Changing a nanobody against a glycosyltransferase

The target is a glycosyltransferase: MSAGVFRAAVIPTRDRHDLLADCINSIVDQVDYVFVIDNGSEPPIDPGPWHGKVGAAVVPIDPPNISQLWNIGLALADAAARRAGSEQWDIAVLNSDVVVPPGWVHTLSTAMRATTAVLAYPDQHGGTEQLLHTKAEPVDLRQRITGFAYMLRGEAGLRLDESMAWWYSDDDLDWRAREQGGALLVPGLTVDHRCPNGSMYERPELGEQAGRDRATFQQKWGRTPW

The starting nanobody, numbered sequentially along its chain: EVQLVESGGGLVQPGGSLRLSCAASGFTFSSYSMAWFRQAPGKEREGVSGIIIEIGSTYYADSVKGRFTISSDNAKNTVYLQMNSLRPEDTAVYYCARSSPFYSLKLEGGYWDYWGKGTLVTVSS

Predicted starting complex, target first:
């Protein structure tokens, strides 16, 4: 790890206690602190098993707004880095159903910080090339941001667009990152994404929100992200 | 010795405005969430608004959205509740509270460990 780089993880969650525990356990020893953004779990998330390495913020937003949950976590991570006196920090953002491999944070951070990129994410499709994207334009599926696992250069100050409450704010973040220092696709760091779209099967209204978010993205950028 | 001292309550006519203050001491102010609760005569205590002090994130009960604003002055360790467009049903004792977890916007009593003594707000013609 580079000296003086503070590292945090941000994990929004609701009622996925066993998945969340596996997610936390995969990353807690790779970062300085983990922020769980608890969108009203029953029972509430108990960070006690992680002995001060994990904190929970209870944010009972209803209907859910994942972009707002992410932004609260990012603000908390920024504040923690500044309290530690750091001028550089990495923020890993994970869905609660993700498990990262050992060395994931270090490898992704090192790759990102060797470039101008302000966003980095793993290649989930078996590619072997690192790609720095610098244009806000549609790409094929393999090159698209993995909204369930990515890393931000925290000092760049990027935030999600909360007008997209469920989907497409990650694509918006990616495109804005491309217009700044770039978004970096990094091979060899595949994560285990255990329950893709599971929340939409449990709450069908999120599928309707995803449709509205697609329209919002298209209005903002003049096209769709793929 | 955590202390929370509310002030600014009083009698106001419907449609009027009032600003409540909560002076906090005995803890690191920026490390907590703060909230306002209220209890009307004969009713259970209910959450009004909350704020995560360090980052300024806020939450409002549906009954007060658009009319009430929570804010803080971190240099003065003080939380405010600006109440506009007041209605008779806003009549209550208003309490300031500090979170049990370091960060909470959930306005249910189990998440709040220290409470002020309250300040009475009466909205009446």

All structures and binding effects described here are predicted, not measured.

Design 1. The binder receives S30G+S104N. S30 in CDR1 has no stable contact with the target, and S104 in CDR3 only grazes target V58. The result is a predicted gain, and both changes are kept. G30 and N104 touch the target no more than the serines do, but binder I55 now meets target I72, while binder K106 loses its salt bridge to target E42. These contacts do not clearly explain the gain.

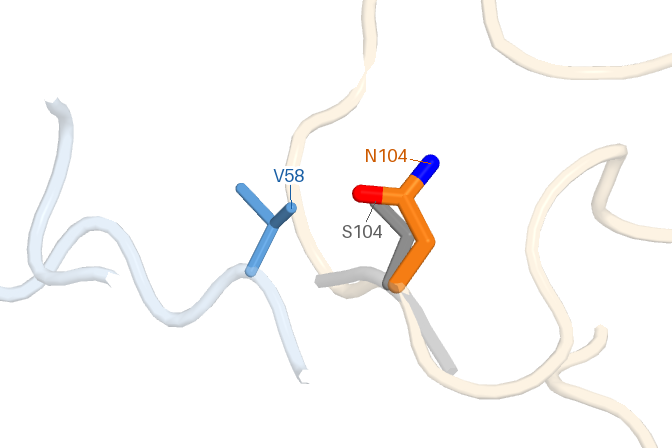
S104N beside target V58, with the old side chain gray, the new one orange and the target blue. Only one of the repeated predictions is pictured each time, with dashes for its possible hydrogen bonds; the text goes by what most predictions agree on, which may be fewer bonds.

Design 2. I53P+S57L alters CDR2, where I53 makes no lasting contact and S57 lies against target I72. The modelled interaction gets stronger, making this the best design so far. P53 stays off the target, and L57 rests on target I72. Binder I55 gives up its contact with that residue, and the K106 salt bridge returns. Leucine plausibly suits a nonpolar neighbor better than serine does, and proline may stiffen the loop, but their effects cannot be separated.

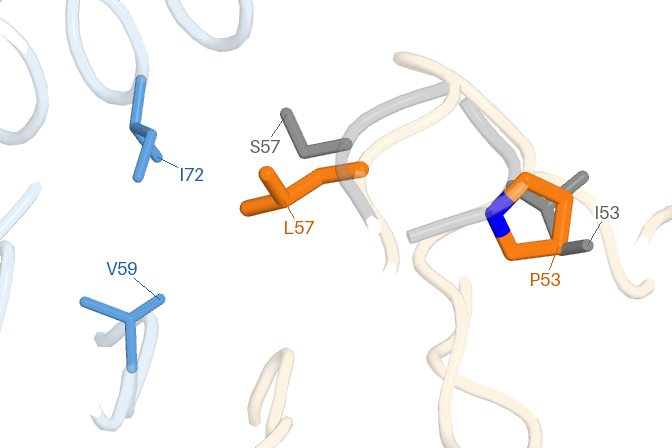
I53P+S57L with target V59 and I72.

Design 3. T28I+N104S replaces a CDR1 threonine with no regular target partner and an asparagine that brushes target V58. The predicted effect is negative, so both changes are dropped. I28 just reaches target R83, and S104 still skims target V58. Binder F102 and Y111 gain contacts with target G55 and V58, respectively, but the K106 salt bridge disappears. Design 1 improves despite losing the same bridge, so the cause is unclear.

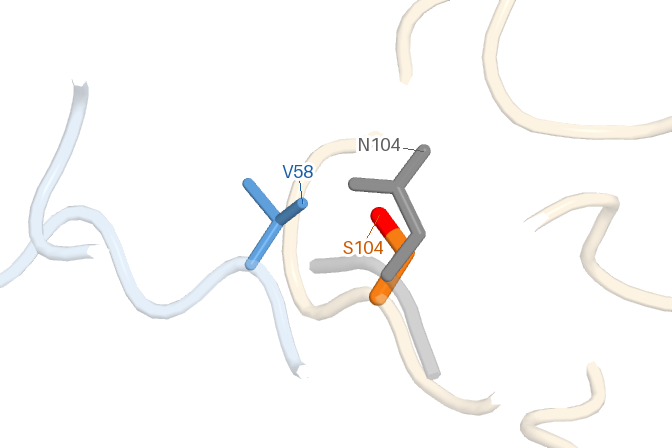
N104S next to target V58.

Design 4. S31D+P101G changes one residue in CDR1 and one in CDR3, neither in sustained contact with the target. The pair is predicted to be advantageous and is carried forward. D31 forms a salt bridge with R83 on a target helix. G101 stays clear of the target, yet binder F102 gains target G55 and binder L105 gains target P60, while binder Y103 loses a backbone hydrogen bond to target A56. The charge pairing is a plausible benefit, and glycine may also let CDR3 settle differently.

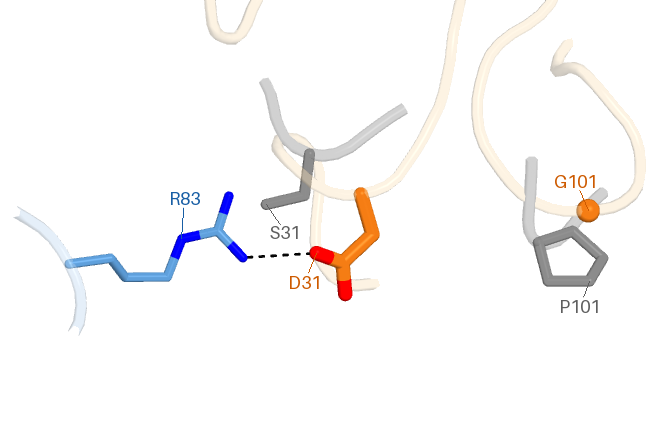
S31D+P101G with target R83.

Design 5. In E54I+L105F, the original E54 touches target A79 and forms a salt bridge with target R83. L105 lies against target P60 and shares a backbone hydrogen bond with target V58. A large predicted loss follows, and the pair is discarded. The binder cannot be placed reliably, so its new contacts are unknown. Removing the charge could be responsible, as could forcing an aromatic ring against the target strand.

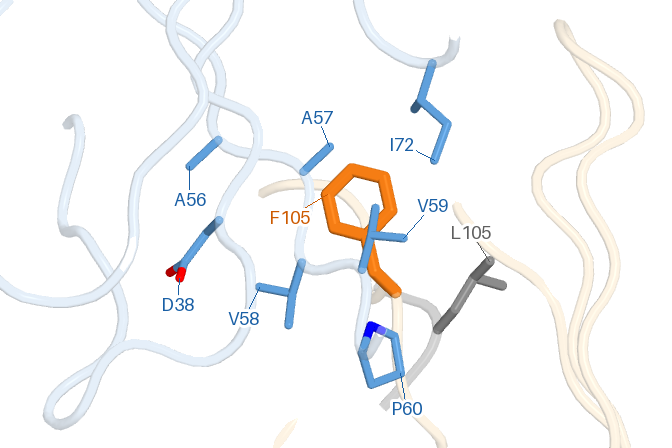
L105F, laid onto the earlier design's pose, with target D38, A56 to P60 and I72.

Design 6. G30S+G110S replaces two glycines. The backbone of G30 now hydrogen-bonds to target R83, whereas G110 in CDR3 has no consistent partner. The changes are predicted to be tolerated, with no clear gain, and are not kept. S30 only brushes target R83, the D31 salt bridge is lost, and S110 adds no contact. Either those polar bonds contribute little, or S110 compensates indirectly.

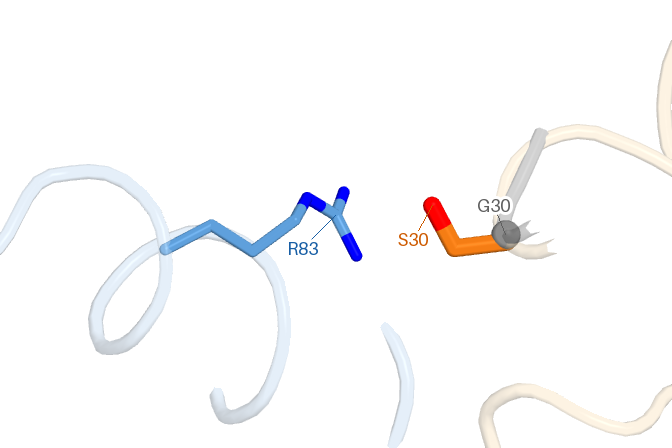
G30S near target R83.

Design 7. Next comes D31Y+I55D. D31 pairs with target R83, and I55 sits against target A75 and L76. The modelled interaction gets much weaker, leaving the best design so far in place. No dependable binding geometry emerges. A likely difficulty is that aspartate at 55 brings a charge to a nonpolar helix face, although tyrosine at 31 also removes an acidic partner for the arginine.

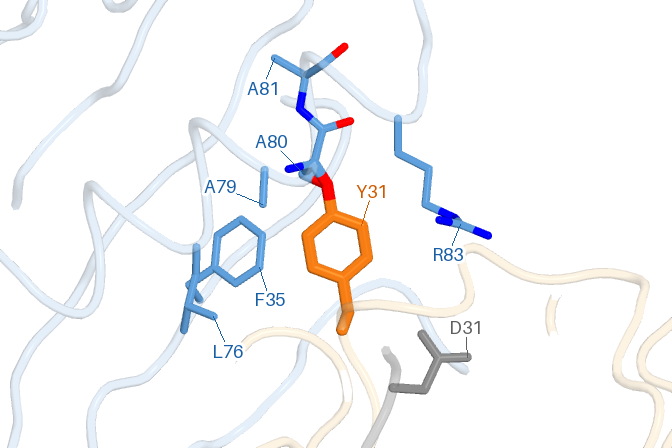
D31Y among target F35, L76, A79, A80, A81 and R83.

Design 8. L57R+Y59F changes two CDR2 residues, with L57 contacting target I72 and Y59 resting on target P60. The predicted effect is neutral, and neither change is adopted. R57 retains target I72 and adds a salt bridge to target E162, F59 retains target P60, and binder I55 also reaches target I72. Arginine's long hydrocarbon stem may stand in for leucine, and the hydroxyl at 59 seems dispensable. An extra salt bridge need not help, since its charges must shed water to pair.

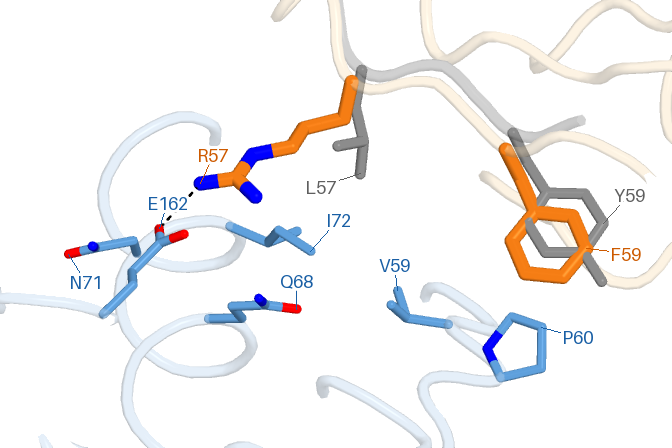
L57R+Y59F with target V59, P60, Q68, N71, I72 and E162.

Design 9. E54V+I55Y acts on neighbors facing the target helix: E54 contacts target A79 and R83, and I55 contacts target A75 and L76. This is predicted to be severely damaging and is set aside. The modelled complex is too uncertain to give contacts. Valine cannot preserve the salt bridge, and tyrosine may be too large for the space that isoleucine fills.

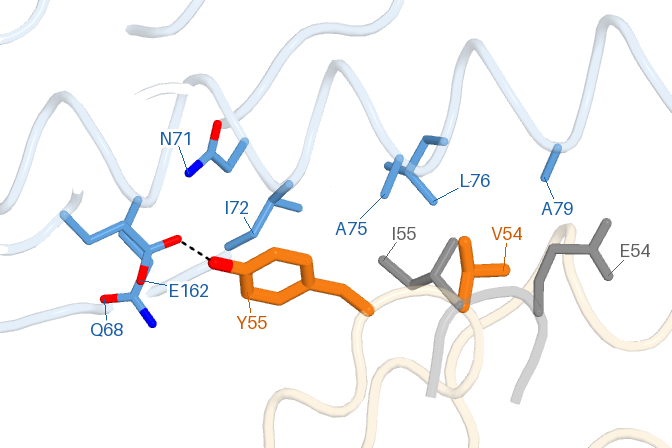
E54V+I55Y with target residues including I72, A75, L76 and A79.

Design 10. I55L+L105N replaces the isoleucine on target A75 and L76, and the leucine that meets target P60 and bonds through its backbone to target V58. The predicted effect is strongly negative, so the old residues stay. There is no trustworthy placement of the binder. Asparagine could in principle keep the backbone bond, but offers a polar group to the proline ring. Leucine's different branching may also fit less well at 55.

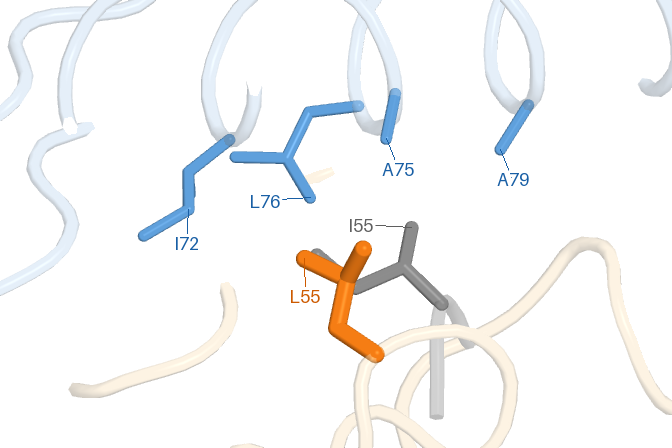
I55L facing target I72, A75, L76 and A79.

Design 11. The changes are D31Q+F102S. D31 makes its salt bridge to target R83, while F102 covers F35, G55, A56 and A57 on the target's strands. The outcome is a predicted loss, and neither is retained. Q31 still touches the arginine but lacks the complementary charge. S102 only grazes target A56, and binder L105 leaves target P60. Both the lost charge pair and the uncovered nonpolar patch may contribute.

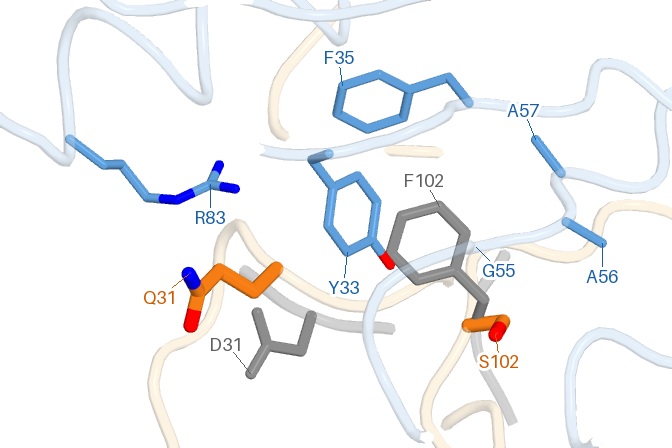
D31Q+F102S with target Y33, F35, G55, A56, A57 and R83.

Design 12. D31Q+F102W starts from the same contacts, D31 with target R83 and F102 with the strand patch. Here the predicted loss is large, and the design is rejected. Q31 again touches the arginine, and binder L105 again leaves target P60. W102 contacts target Y33 and G55, abandoning target F35, A56 and A57. Since design 11 shares D31Q, tryptophan appears even less suitable than serine at 102, perhaps because its larger ring cannot lie where phenylalanine does.

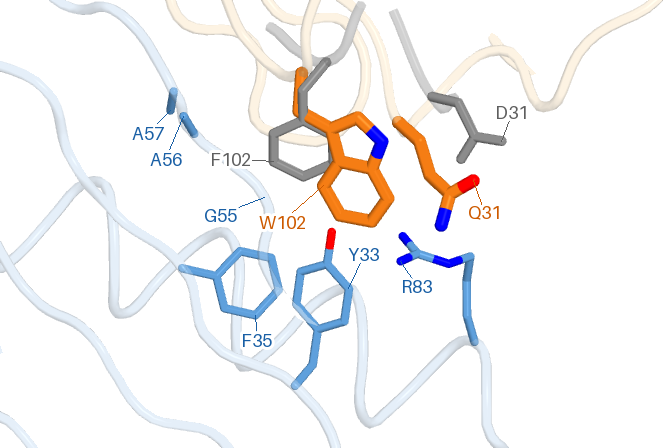
D31Q+F102W with target Y33, F35, G55, A56, A57 and R83.

Design 13. N104D+L105V alters the stretch of CDR3 along the target strand. N104 now rests against target V58, and L105 has its backbone bond to that valine and its contact with target P60. The modelled interaction becomes far weaker, and the changes are dropped. Without a reliable structure, the reasons are tentative: aspartate puts a charge beside a nonpolar residue, and the shorter valine may not reach the proline.

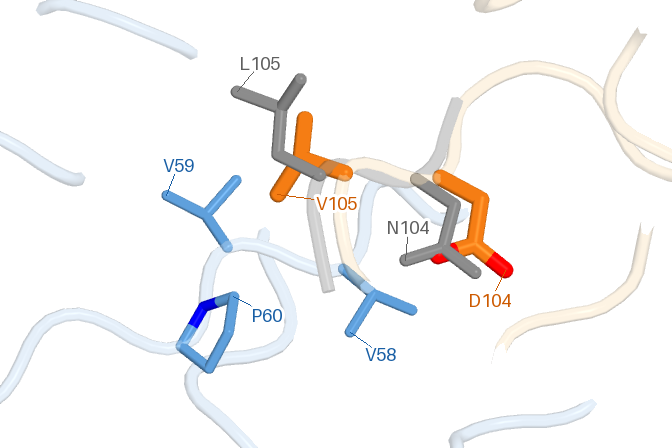
N104D+L105V alongside target V58, V59 and P60.

Design 14. With F102L+N104A, the residues replaced are the phenylalanine over target F35 and G55 to A57, and the asparagine on target V58. The pair is predicted to be highly damaging and goes no further. The binder's position is unresolved. Both side chains shrink, so poorer coverage of the strands is a reasonable guess, though neither change can be blamed alone.

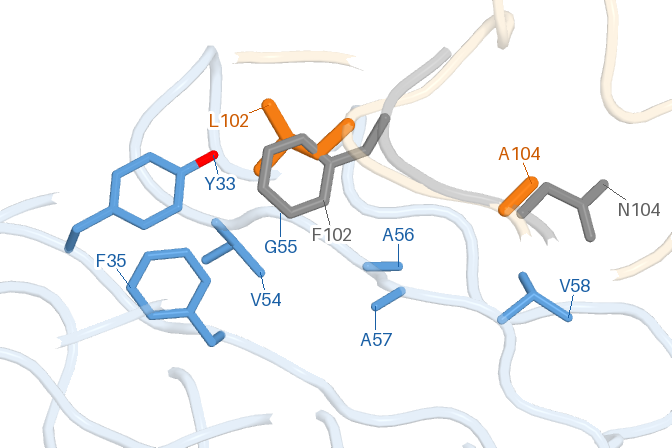
F102L+N104A with target Y33, F35 and V54 to V58.

Design 15. S99T+G110S changes two CDR3 residues that have no persistent contact with the target. The predicted effect is positive, and this becomes the best design so far. Neither T99 nor S110 engages the target, so contacts do not explain the gain; the pair may steady the loop. G110S also occurs in the neutral design 6, but with a different partner, which leaves its own contribution unknown.

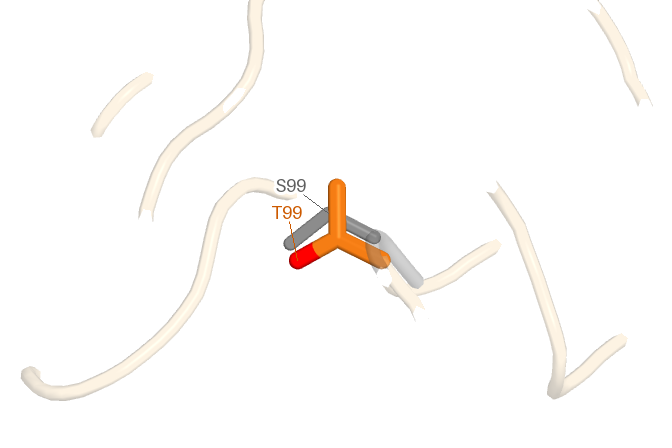
S99T, with no target residue close enough to be drawn.

Design 16. I55L+F102Y involves I55, on target A75 and L76, and F102, on target F35 and G55 to A57. The modelled interaction weakens sharply, and both changes are discarded. No credible arrangement of the complex is found. The added hydroxyl may lack room or a partner on the strand patch. However, I55L also appears in design 10, another large predicted loss, so either change could be responsible.

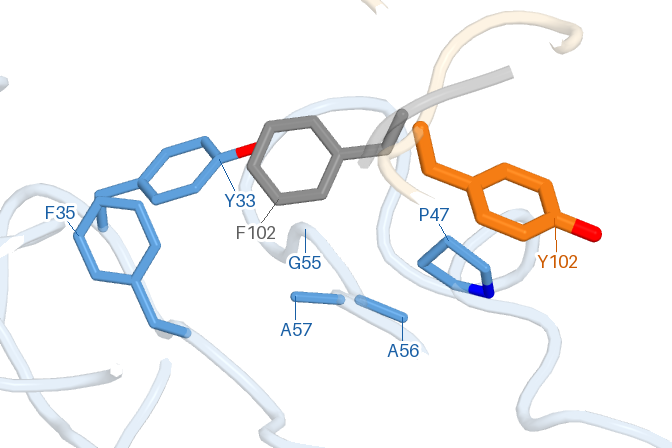
F102Y with target Y33, F35, P47, G55, A56 and A57.

Design 17. Y59L+Y103I replaces two tyrosines. Y59 lies on target P60, while Y103 contacts target A57 and L76 and shares a backbone hydrogen bond with target V58. The result is a large predicted loss, so both tyrosines stay. I103 preserves those partners, but L59 only skims the proline, and binder F102 loses target F35, A56 and A57. The rings may help hold the binder so that F102 fits, which would make the cost partly indirect.

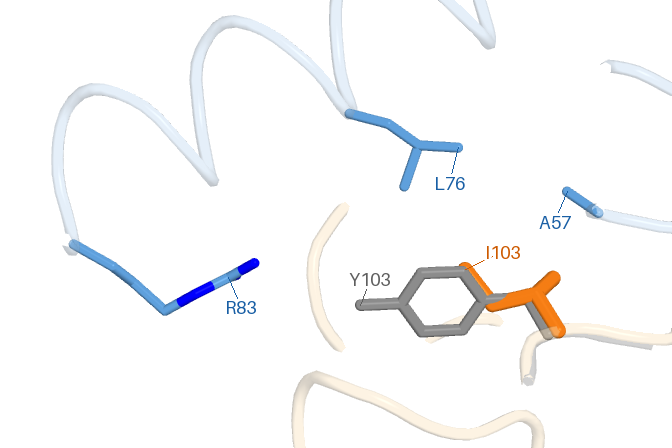
Y103I with target A57, L76 and R83.

The best design overall is design 15, which carries S30G+S31D+I53P+S57L+S99T+P101G+S104N+G110S. It shows a large predicted gain over the start, and its interface is modelled with moderate confidence.

Its sequence is: EVQLVESGGGLVQPGGSLRLSCAASGFTFGDYSMAWFRQAPGKEREGVSGIIPEIGLTYYADSVKGRFTISSDNAKNTVYLQMNSLRPEDTAVYYCARTSGFYNLKLEGSYWDYWGKGTLVTVSS

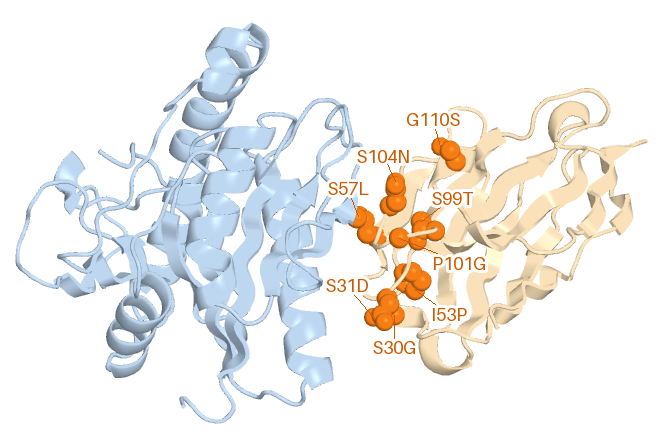
The final complex, with the target pale blue, the binder pale orange and side chains that differ from the start as orange spheres.

The predictions favor a binder that covers the target's nonpolar strands and adjoining helix with closely fitting side chains. In CDR3, this means phenylalanine at 102 over target F35 and G55 to A57, tyrosine at 103 between target A57 and L76, asparagine at 104 and leucine at 105. The backbones of 103 and 105 bond to target V58, and binder Y111 meets target P44. Along the helix, the favored arrangement is isoleucine at 55 against target A75 and L76, with acidic residues at 31 and 54 facing target R83.

There is some predicted latitude in CDR2: position 57 accepts leucine or arginine against target I72, and position 59 accepts tyrosine or phenylalanine against target P60, although the alternatives appear only together. Loop positions outside the contact surface, such as 99 and 110, can also yield gains. Because all changes come in pairs, warnings about single positions remain inferences. With that caution, the predictions argue against removing the acid at 54, placing charged or polar groups at 55 or 105, changing the size or polarity of F102, or replacing the rings at 59 and 103 with aliphatic side chains.